The target is a glyoxalase/fosfomycin resistance/dioxygenase domain-containing protein from Bacillaceae.

Target sequence: MNILKVYTPVFIRNNQLEESIAFYEQLLGERSDLRFSYHEAGMEIATVSSILLVAGPEGSIAPVKEMKLALLVDSLNEWKEELVKKGATILSEPQEVPTGYNMFVRHPDGSLVEYIEWVNEKVAAINLIRDE

Starting binder, a 75-residue minibinder: SQYTEEQLERAIRIVEKSMDEIDDMIAELMRLGEELGGRHAEEIAEEIKKLGKEYYKRSKVLRRLKRELRRVRAQ

Predicted complex (target, then binder):
């Protein structure tokens, strides 16, 4: 079981997304490496380095606005079992998202954390479409 | 990096499914426009235009993936 990357979420409105991507690219010296629409959640998603930009109307972002971090992991099922043993609460079962699967977890300290597993072909398709 | 035949087949199915979903969304917006009798017509037309652009991007990606799949199968 491995944590592949730690993201810090930043919640913004849709009209701020382009400016925010440009700001973090300049600040961190890295180009955005993932960008897609999550229509079912009413959100636009982008990553720059360890920054996870989540853009959407207030109603879409309010339920997840307390999220402390997001963790890209190798296997949600293995992490789910271990997290329960360690006293975390699984708030949402693994469900399909544009990059693969996610679940929301309440850590024993009360923190809301997203756990994400990528499916390589889904991420590859997102990147190919973005580059067009 | 190179994709295997199976990886290319999966990526093609993913892109095809997303294009089908866009087609469904466009069809639903057209039905909504008929139901509303012209109310919100500008908003509906703009959304259809955005979806059409997303469809076109995916059609280009799909052609590239199918070309690569044929190349890999010919090896």
């Amino acid at each position: 079981m491995n944590i592949l990357k730690v993201y810090t979420p930043v919640f913004i409105r849709n009209n701020q997304l382009e400016e925010s991507i440009a700001f973090y690219e300049q600040l961190l010296g890295e180009r955005s490496d993932l960008r897609f629409s999550y229509h079912e959640a009413g959100m636009e998603i982008a990553t720059v380095s360890s920054i996870l930009l989540v853009a959407g109307p207030e109603g879409s972002i309010a339920p997840v606005k307390e999220m402390k971090l997001a963790l890209l992991v190798d296997s949600l099922n293995e992490w789910k079992e271990e997290l329960v043993k360690k006293g975390a609460t699984i708030l949402s079962e693994p469900q399909e998202v544009p990059t693969g699967y996610n679940m929301f977890v309440r850590h024993p300290d009360g923190s809301l954390v997203e756990y994400i597993e990528w499916v390589n072909e889904k991420v590859a398709a997102i990147n190919l479409i973005r580059d067009e | 990096s190179q994709y295997t035949e199976e990886q290319l087949e999966r990526a093609i199915r993913i892109v095809e499914k997303s294009m089908d979903e866009i087609d469904d969304m466009i069809a639903e917006l057209m039905r909504l426009g008929e139901e509303l009798g012209g109310r919100h017509a500008e908003e509906i037309a703009e959304e259809i235009k955005k979806l059409g652009k997303e469809y076109y991007k995916r059609s280009k990606v799909l052609r590239r993936l199918k070309r690569e799949l044929r190349r890999v199968r010919a090896q």

Nothing here has been measured in a laboratory: every structure and every change in binding is a computed prediction.

## Round 1: position 58

Is it true, as a colleague thinks, that R58K is predicted to weaken the starting binder?

Result: Yes, predicted binding is weaker, and the starting design remains the parent. Arg58, on the binder's second helix, rests against the target's Ile129. Lysine keeps the charge but is shorter and may cover Ile129 less well, though the variant yields no reliable structure in which to check.

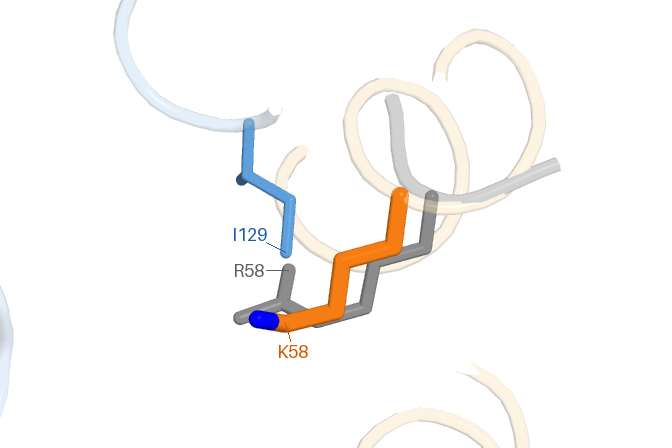
R58K is overlaid on the parent's pose beside target Ile129, with the old side chain gray, the new one orange and target residues blue. Only one of the repeated predictions is pictured each time, with dashes for its possible hydrogen bonds; the description keeps to bonds found in a majority of the models.

## Round 2: position 10

Suppose R10K is introduced. What happens to predicted binding?

Result: It improves, and this variant becomes the parent. Arg10, on the binder's first helix, lies against the target's Glu121 and forms a salt bridge with it. Lys10 does both as well. Either positive side chain suits an acidic partner, so the contacts do not explain the gain.

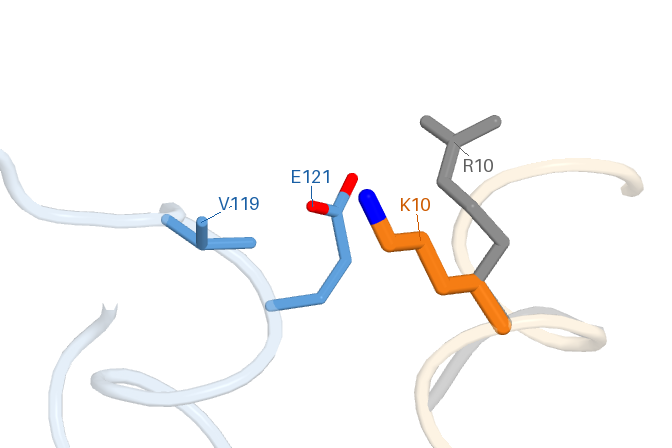
R10K is shown with target Val119 and Glu121.

## Round 3: position 58 with Lys10

With Lys10 in place, is the R58K variant expected to bind worse?

Result: Yes, far worse in the prediction, so the parent stays. The binder's Arg58 again starts out against target Ile129, and again the lysine variant cannot be placed with confidence. Lys10 evidently does not make the swap tolerable.

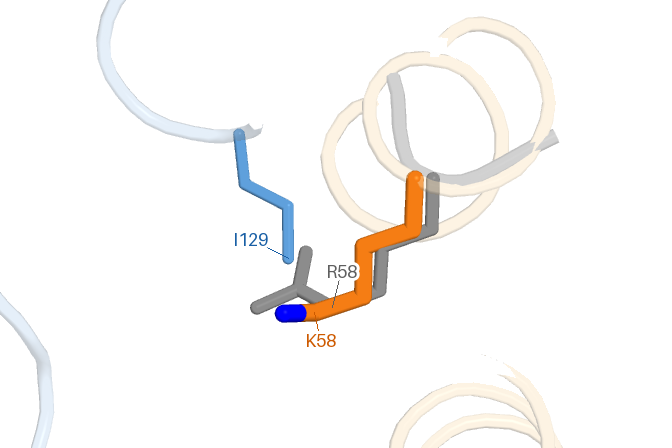
R58K is superimposed on the parent's pose near target Ile129.

## Round 4: positions 11 and 58

Is A11I+R58K expected to keep, gain or lose binding?

Result: It makes a large predicted gain and becomes the parent, carrying Lys10, Ile11 and Lys58 forward. The binder's Ala11 only grazes target Glu121, whereas Ile11 nestles against Glu121, Ala124 and Ala125. Lys58 meets target Ile129, as the arginine did.

Since R58K alone does badly on the same parent, A11I is what makes the difference. The likely reason is that small alanines on the target helix leave room for a larger hydrophobic side chain to fill.

Other contacts shift too. The binder's Lys17 gains a salt bridge to target Glu96, and its Glu54 now touches and hydrogen-bonds to target His39, while Lys10 loses its salt bridge to Glu121.

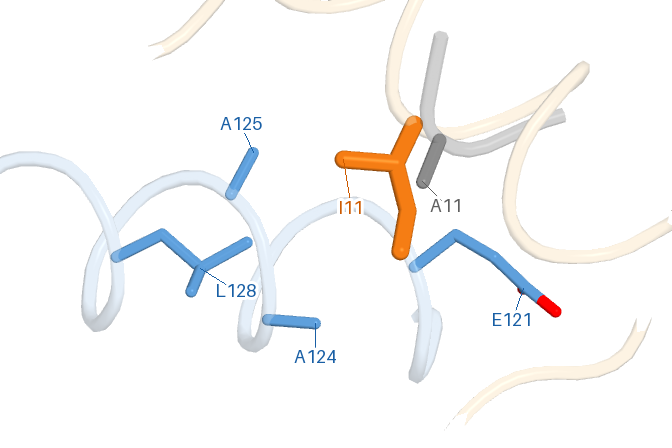
A11I is shown among target Glu121, Ala124, Ala125 and Leu128.

## Round 5: positions 7 and 17

Which way does predicted binding move with Q7R+K17R?

Result: Sharply downward, and the parent is retained. On the binder's first helix, Gln7 brushes target Glu121 and Lys17 pairs with target Glu96. Arginines would seem to suit both acidic neighbours, yet no dependable pose emerges. Charge does not explain the loss, and neither substitution can be singled out.

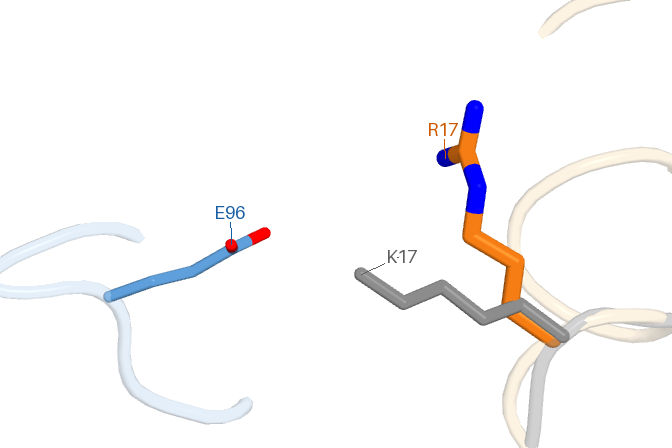
K17R is laid over the parent's pose next to target Glu96.

## Round 6: positions 15 and 54

True or false: V15Y+E54N is predicted to outperform the parent.

Result: False, it falls far short in the prediction. The binder's Val15 sits just within reach of target Ala125 and Ile129, and its Glu54 hydrogen-bonds to target His39. The variant's position on the target is uncertain. A bulky tyrosine might crowd the target helix, or the shorter, neutral asparagine might miss His39.

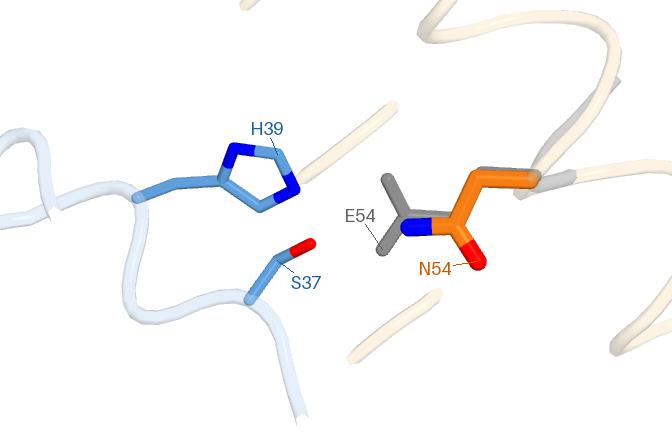
E54N is overlaid on the parent's pose with target Ser37 and His39.

## Round 7: position 65

Would a colleague be correct to expect poorer binding from L65Q?

Result: Yes, predicted binding is much poorer, and no convincing complex is found. Leu65, on the binder's second helix, makes only glancing contact with target Leu128, which hardly accounts for such a loss. A polar glutamine may disturb the hydrophobic edge of the interface or the packing of the binder's own helices.

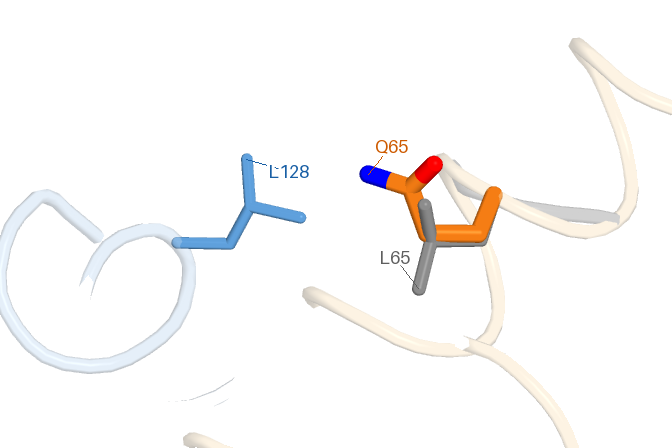
L65Q is superimposed on the parent's pose beside target Leu128.

## Round 8: positions 17 and 21

If K17E+E21M goes into the binder, what is the expected effect?

Result: Probably little change, so the parent stands. The binder's Lys17 forms a salt bridge with target Glu96, while Glu17 makes no lasting contact. Meanwhile the binder's Glu21, close to the like charge of target Glu40, gives way to a methionine that lies against His39 and Glu40. A lost attraction and a relieved repulsion may cancel, or neither may matter much.

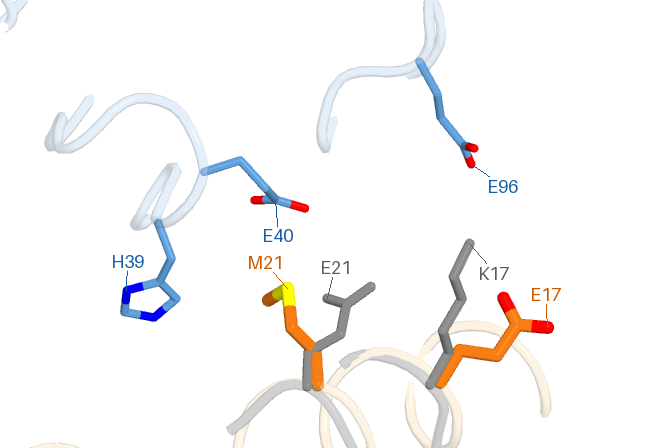
K17E+E21M is shown with target His39, Glu40 and Glu96.

## Round 9: positions 10 and 25

Does the prediction have K10R+M25I binding worse?

Result: Yes, it is modelled as far worse, with no trustworthy placement. In the parent, Lys10 leans on target Glu121 and Met25 on target His39. Round 2 also favors lysine over arginine at position 10, but a shorter, branched isoleucine could lose Met25's reach, so either substitution may be responsible.

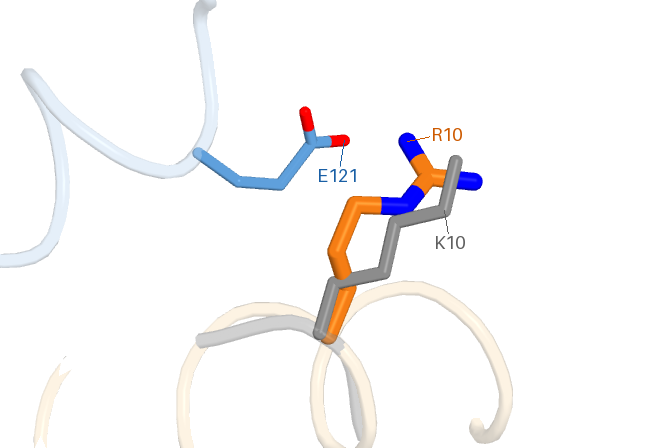
K10R is laid over the parent's pose near target Glu121.

## Round 10: positions 3 and 14

Should we expect Y3R+I14V to hold its binding, add to it or lose it?

Result: It loses a great deal in the prediction, and its pose is unresolved. Tyr3, in the loop at the binder's start, covers target Ala124, and Ile14 on the first helix presses against target Glu121 and Lys122. Trading a ring for a charged chain and trimming an isoleucine could each weaken this packing.

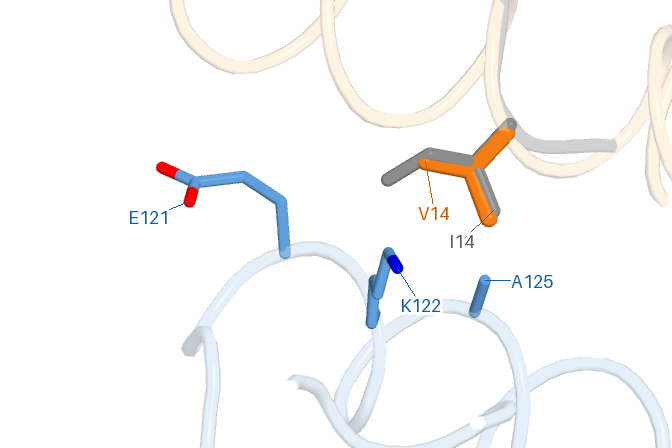
I14V is overlaid on the parent's pose with target Glu121, Lys122 and Ala125.

## Round 11: positions 21 and 58

In which direction does E21Q+K58R shift computed binding?

Result: Neither, as the prediction stays about level and the parent is kept. The binder's Gln21 removes the like charge near target Glu40 but only skims that residue. Arg58 contacts target Ile129 just as Lys58 does, while the binder's Glu54 loses its hydrogen bond and packing with target His39. With Ile11 present, either basic residue seems workable at 58, although the accompanying changes could mask a preference.

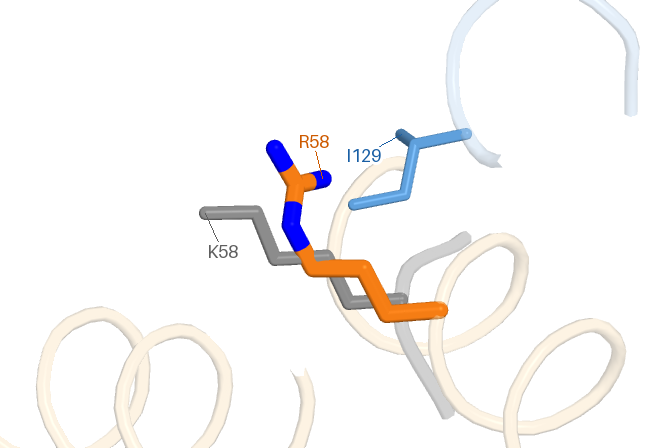
K58R is shown against target Ile129.

## Round 12: position 60

True or false: K60L beats the parent in predicted binding.

Result: False, its predicted binding is far weaker. Lys60, on the binder's second helix, lies along target Glu132 and forms a salt bridge with it. The variant has no well-defined pose, but leucine cannot pair with a carboxylate, so the lost charge is a plausible cause.

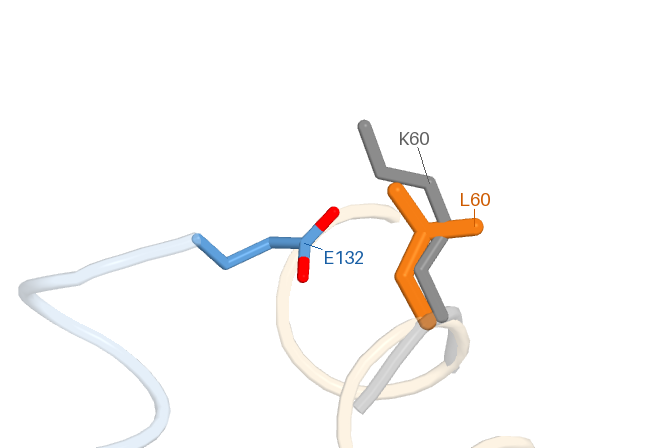
K60L is superimposed on the parent's pose beside target Glu132.

## Round 13: position 59

A colleague expects S59Y to bind more poorly than the parent. Does the prediction agree?

Result: Yes, and the computed loss is large, with no reliable complex. Ser59, on the binder's second helix, has no persistent contact with the target, so the interface offers no explanation. Perhaps the much larger tyrosine disturbs how the binder's helices fit together.

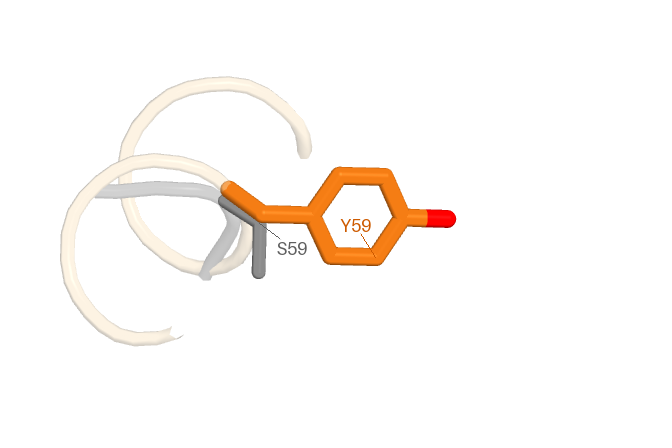
S59Y is laid over the parent's pose, with no target residue near enough to be drawn.

## Round 14: position 61

Suppose the binder carries V61P. What becomes of its predicted binding?

Result: It weakens greatly, and the variant cannot be confidently positioned. The binder's Val61 is tucked against target Leu128, Ile129 and Glu132. Proline lacks the backbone hydrogen a helix needs for its hydrogen bonding, so it probably distorts the second helix right where it meets this largely hydrophobic patch.

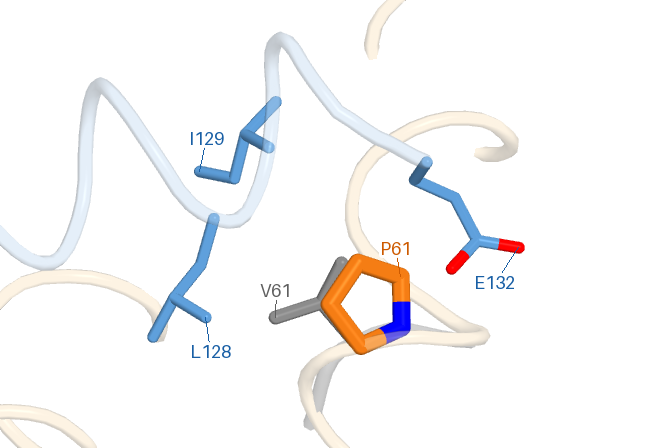
V61P is overlaid on the parent's pose among target Leu128, Ile129 and Glu132.

## Round 15: positions 14 and 57

Is I14D+K57H expected to bind worse than the parent?

Result: Yes, much worse by prediction, with no credible pose. The binder's Ile14 contacts target Glu121 and Lys122, and its Lys57 stretches along target Ile129 and Glu132. Aspartate would put a negative charge beside Glu121, while histidine is shorter than lysine and mostly neutral. Either could do the damage.

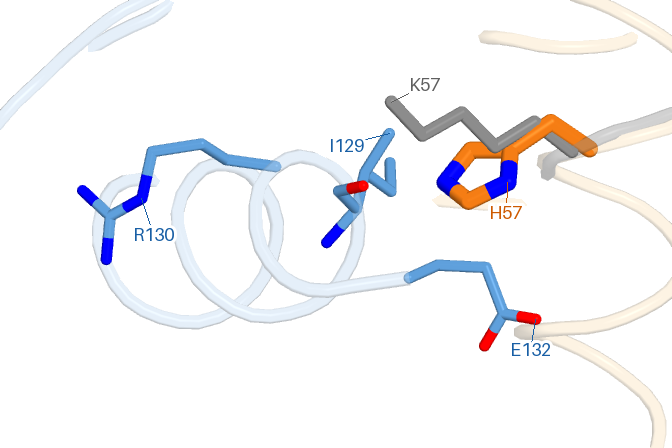
K57H is superimposed on the parent's pose with target Ile129, Arg130 and Glu132.

## Round 16: positions 10 and 17

Will K10F+K17M preserve, gain or lose binding in the prediction?

Result: It suffers a heavy predicted loss, and its placement is uncertain. Both substitutions remove a binder lysine facing a target glutamate, Lys10 at Glu121 and Lys17 at Glu96. Round 8 gives up the Glu96 salt bridge at little net cost, which casts suspicion on Phe10, but E21M may have compensated there.

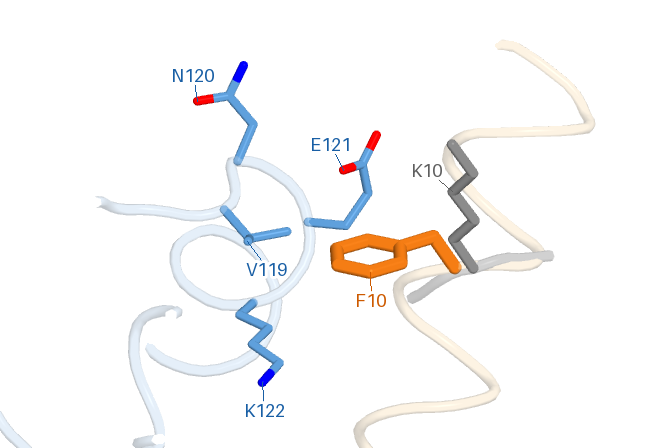
K10F is laid over the parent's pose near target Val119, Asn120, Glu121 and Lys122.

## Round 17: position 14

Where does I14H take predicted binding?

Result: Steeply down, leaving no dependable structure. This time the binder's Ile14 changes alone, so the loss belongs to this position. Isoleucine probably suits the carbon stems of target Glu121 and Lys122 better than a flat, polar ring does. A need for that close hydrophobic fit would also agree with the losses in the pairs containing valine and aspartate.

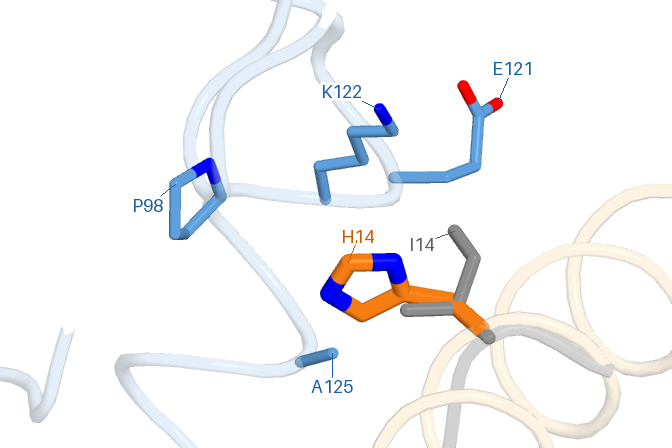
I14H is overlaid on the parent's pose with target Pro98, Glu121, Lys122 and Ala125.

## Round 18: position 57

True or false: K57M is expected to bind better than the parent.

Result: False, it is predicted to bind far less well and has no settled pose. The binder's Lys57 runs alongside target Ile129 and Glu132. Methionine is similarly long and flexible but uncharged, which suggests that positive charge near Glu132 matters even without a salt bridge. The loss with the histidine pair fits that reading.

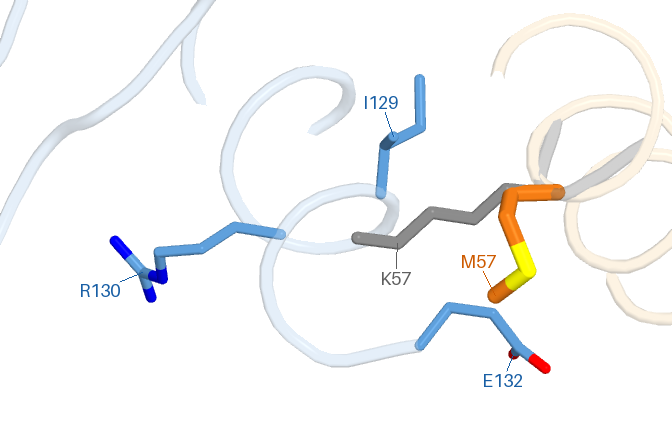
K57M is superimposed on the parent's pose beside target Ile129, Arg130 and Glu132.

## The best design and what the target wants

The best design is the round 4 variant, R10K+A11I+R58K relative to the start. It is predicted to bind far better than the starting design, and its interface is modelled with confidence.

Final sequence: SQYTEEQLEKIIRIVEKSMDEIDDMIAELMRLGEELGGRHAEEIAEEIKKLGKEYYKKSKVLRRLKRELRRVRAQ

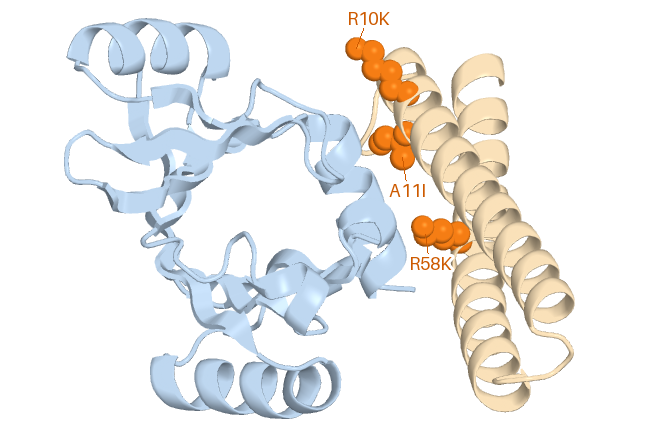
The whole final complex is shown with the target pale blue, the binder pale orange and the side chains that differ from the start as orange spheres.

The predictions favor a binder that lays hydrophobic side chains along the target's helical stretch from Glu121 to Ile129. On the binder's first helix, Ile11 fills the space by target Ala124 and Ala125, and Ile14 fits against Glu121 and Lys122. On the second, Val61 covers target Leu128 and Ile129, with Leu65 at the margin.

Around this patch they favor positive charge: binder Lys10 at target Glu121, and Lys57, Lys60 and Arg64 around Glu132, though Arg64 is never varied. Position 58 appears to accept lysine or arginine once Ile11 is present. The evidence is less clear for the binder's Tyr3, Lys17, Glu21, Met25 and Glu54, which change only in pairs.

The predictions disfavor polar replacements at binder positions 14 and 65, uncharged ones at 57 and 60, and proline within the contacting helix. They also disfavor a bulky ring at 59, even though that position has no steady contact with the target.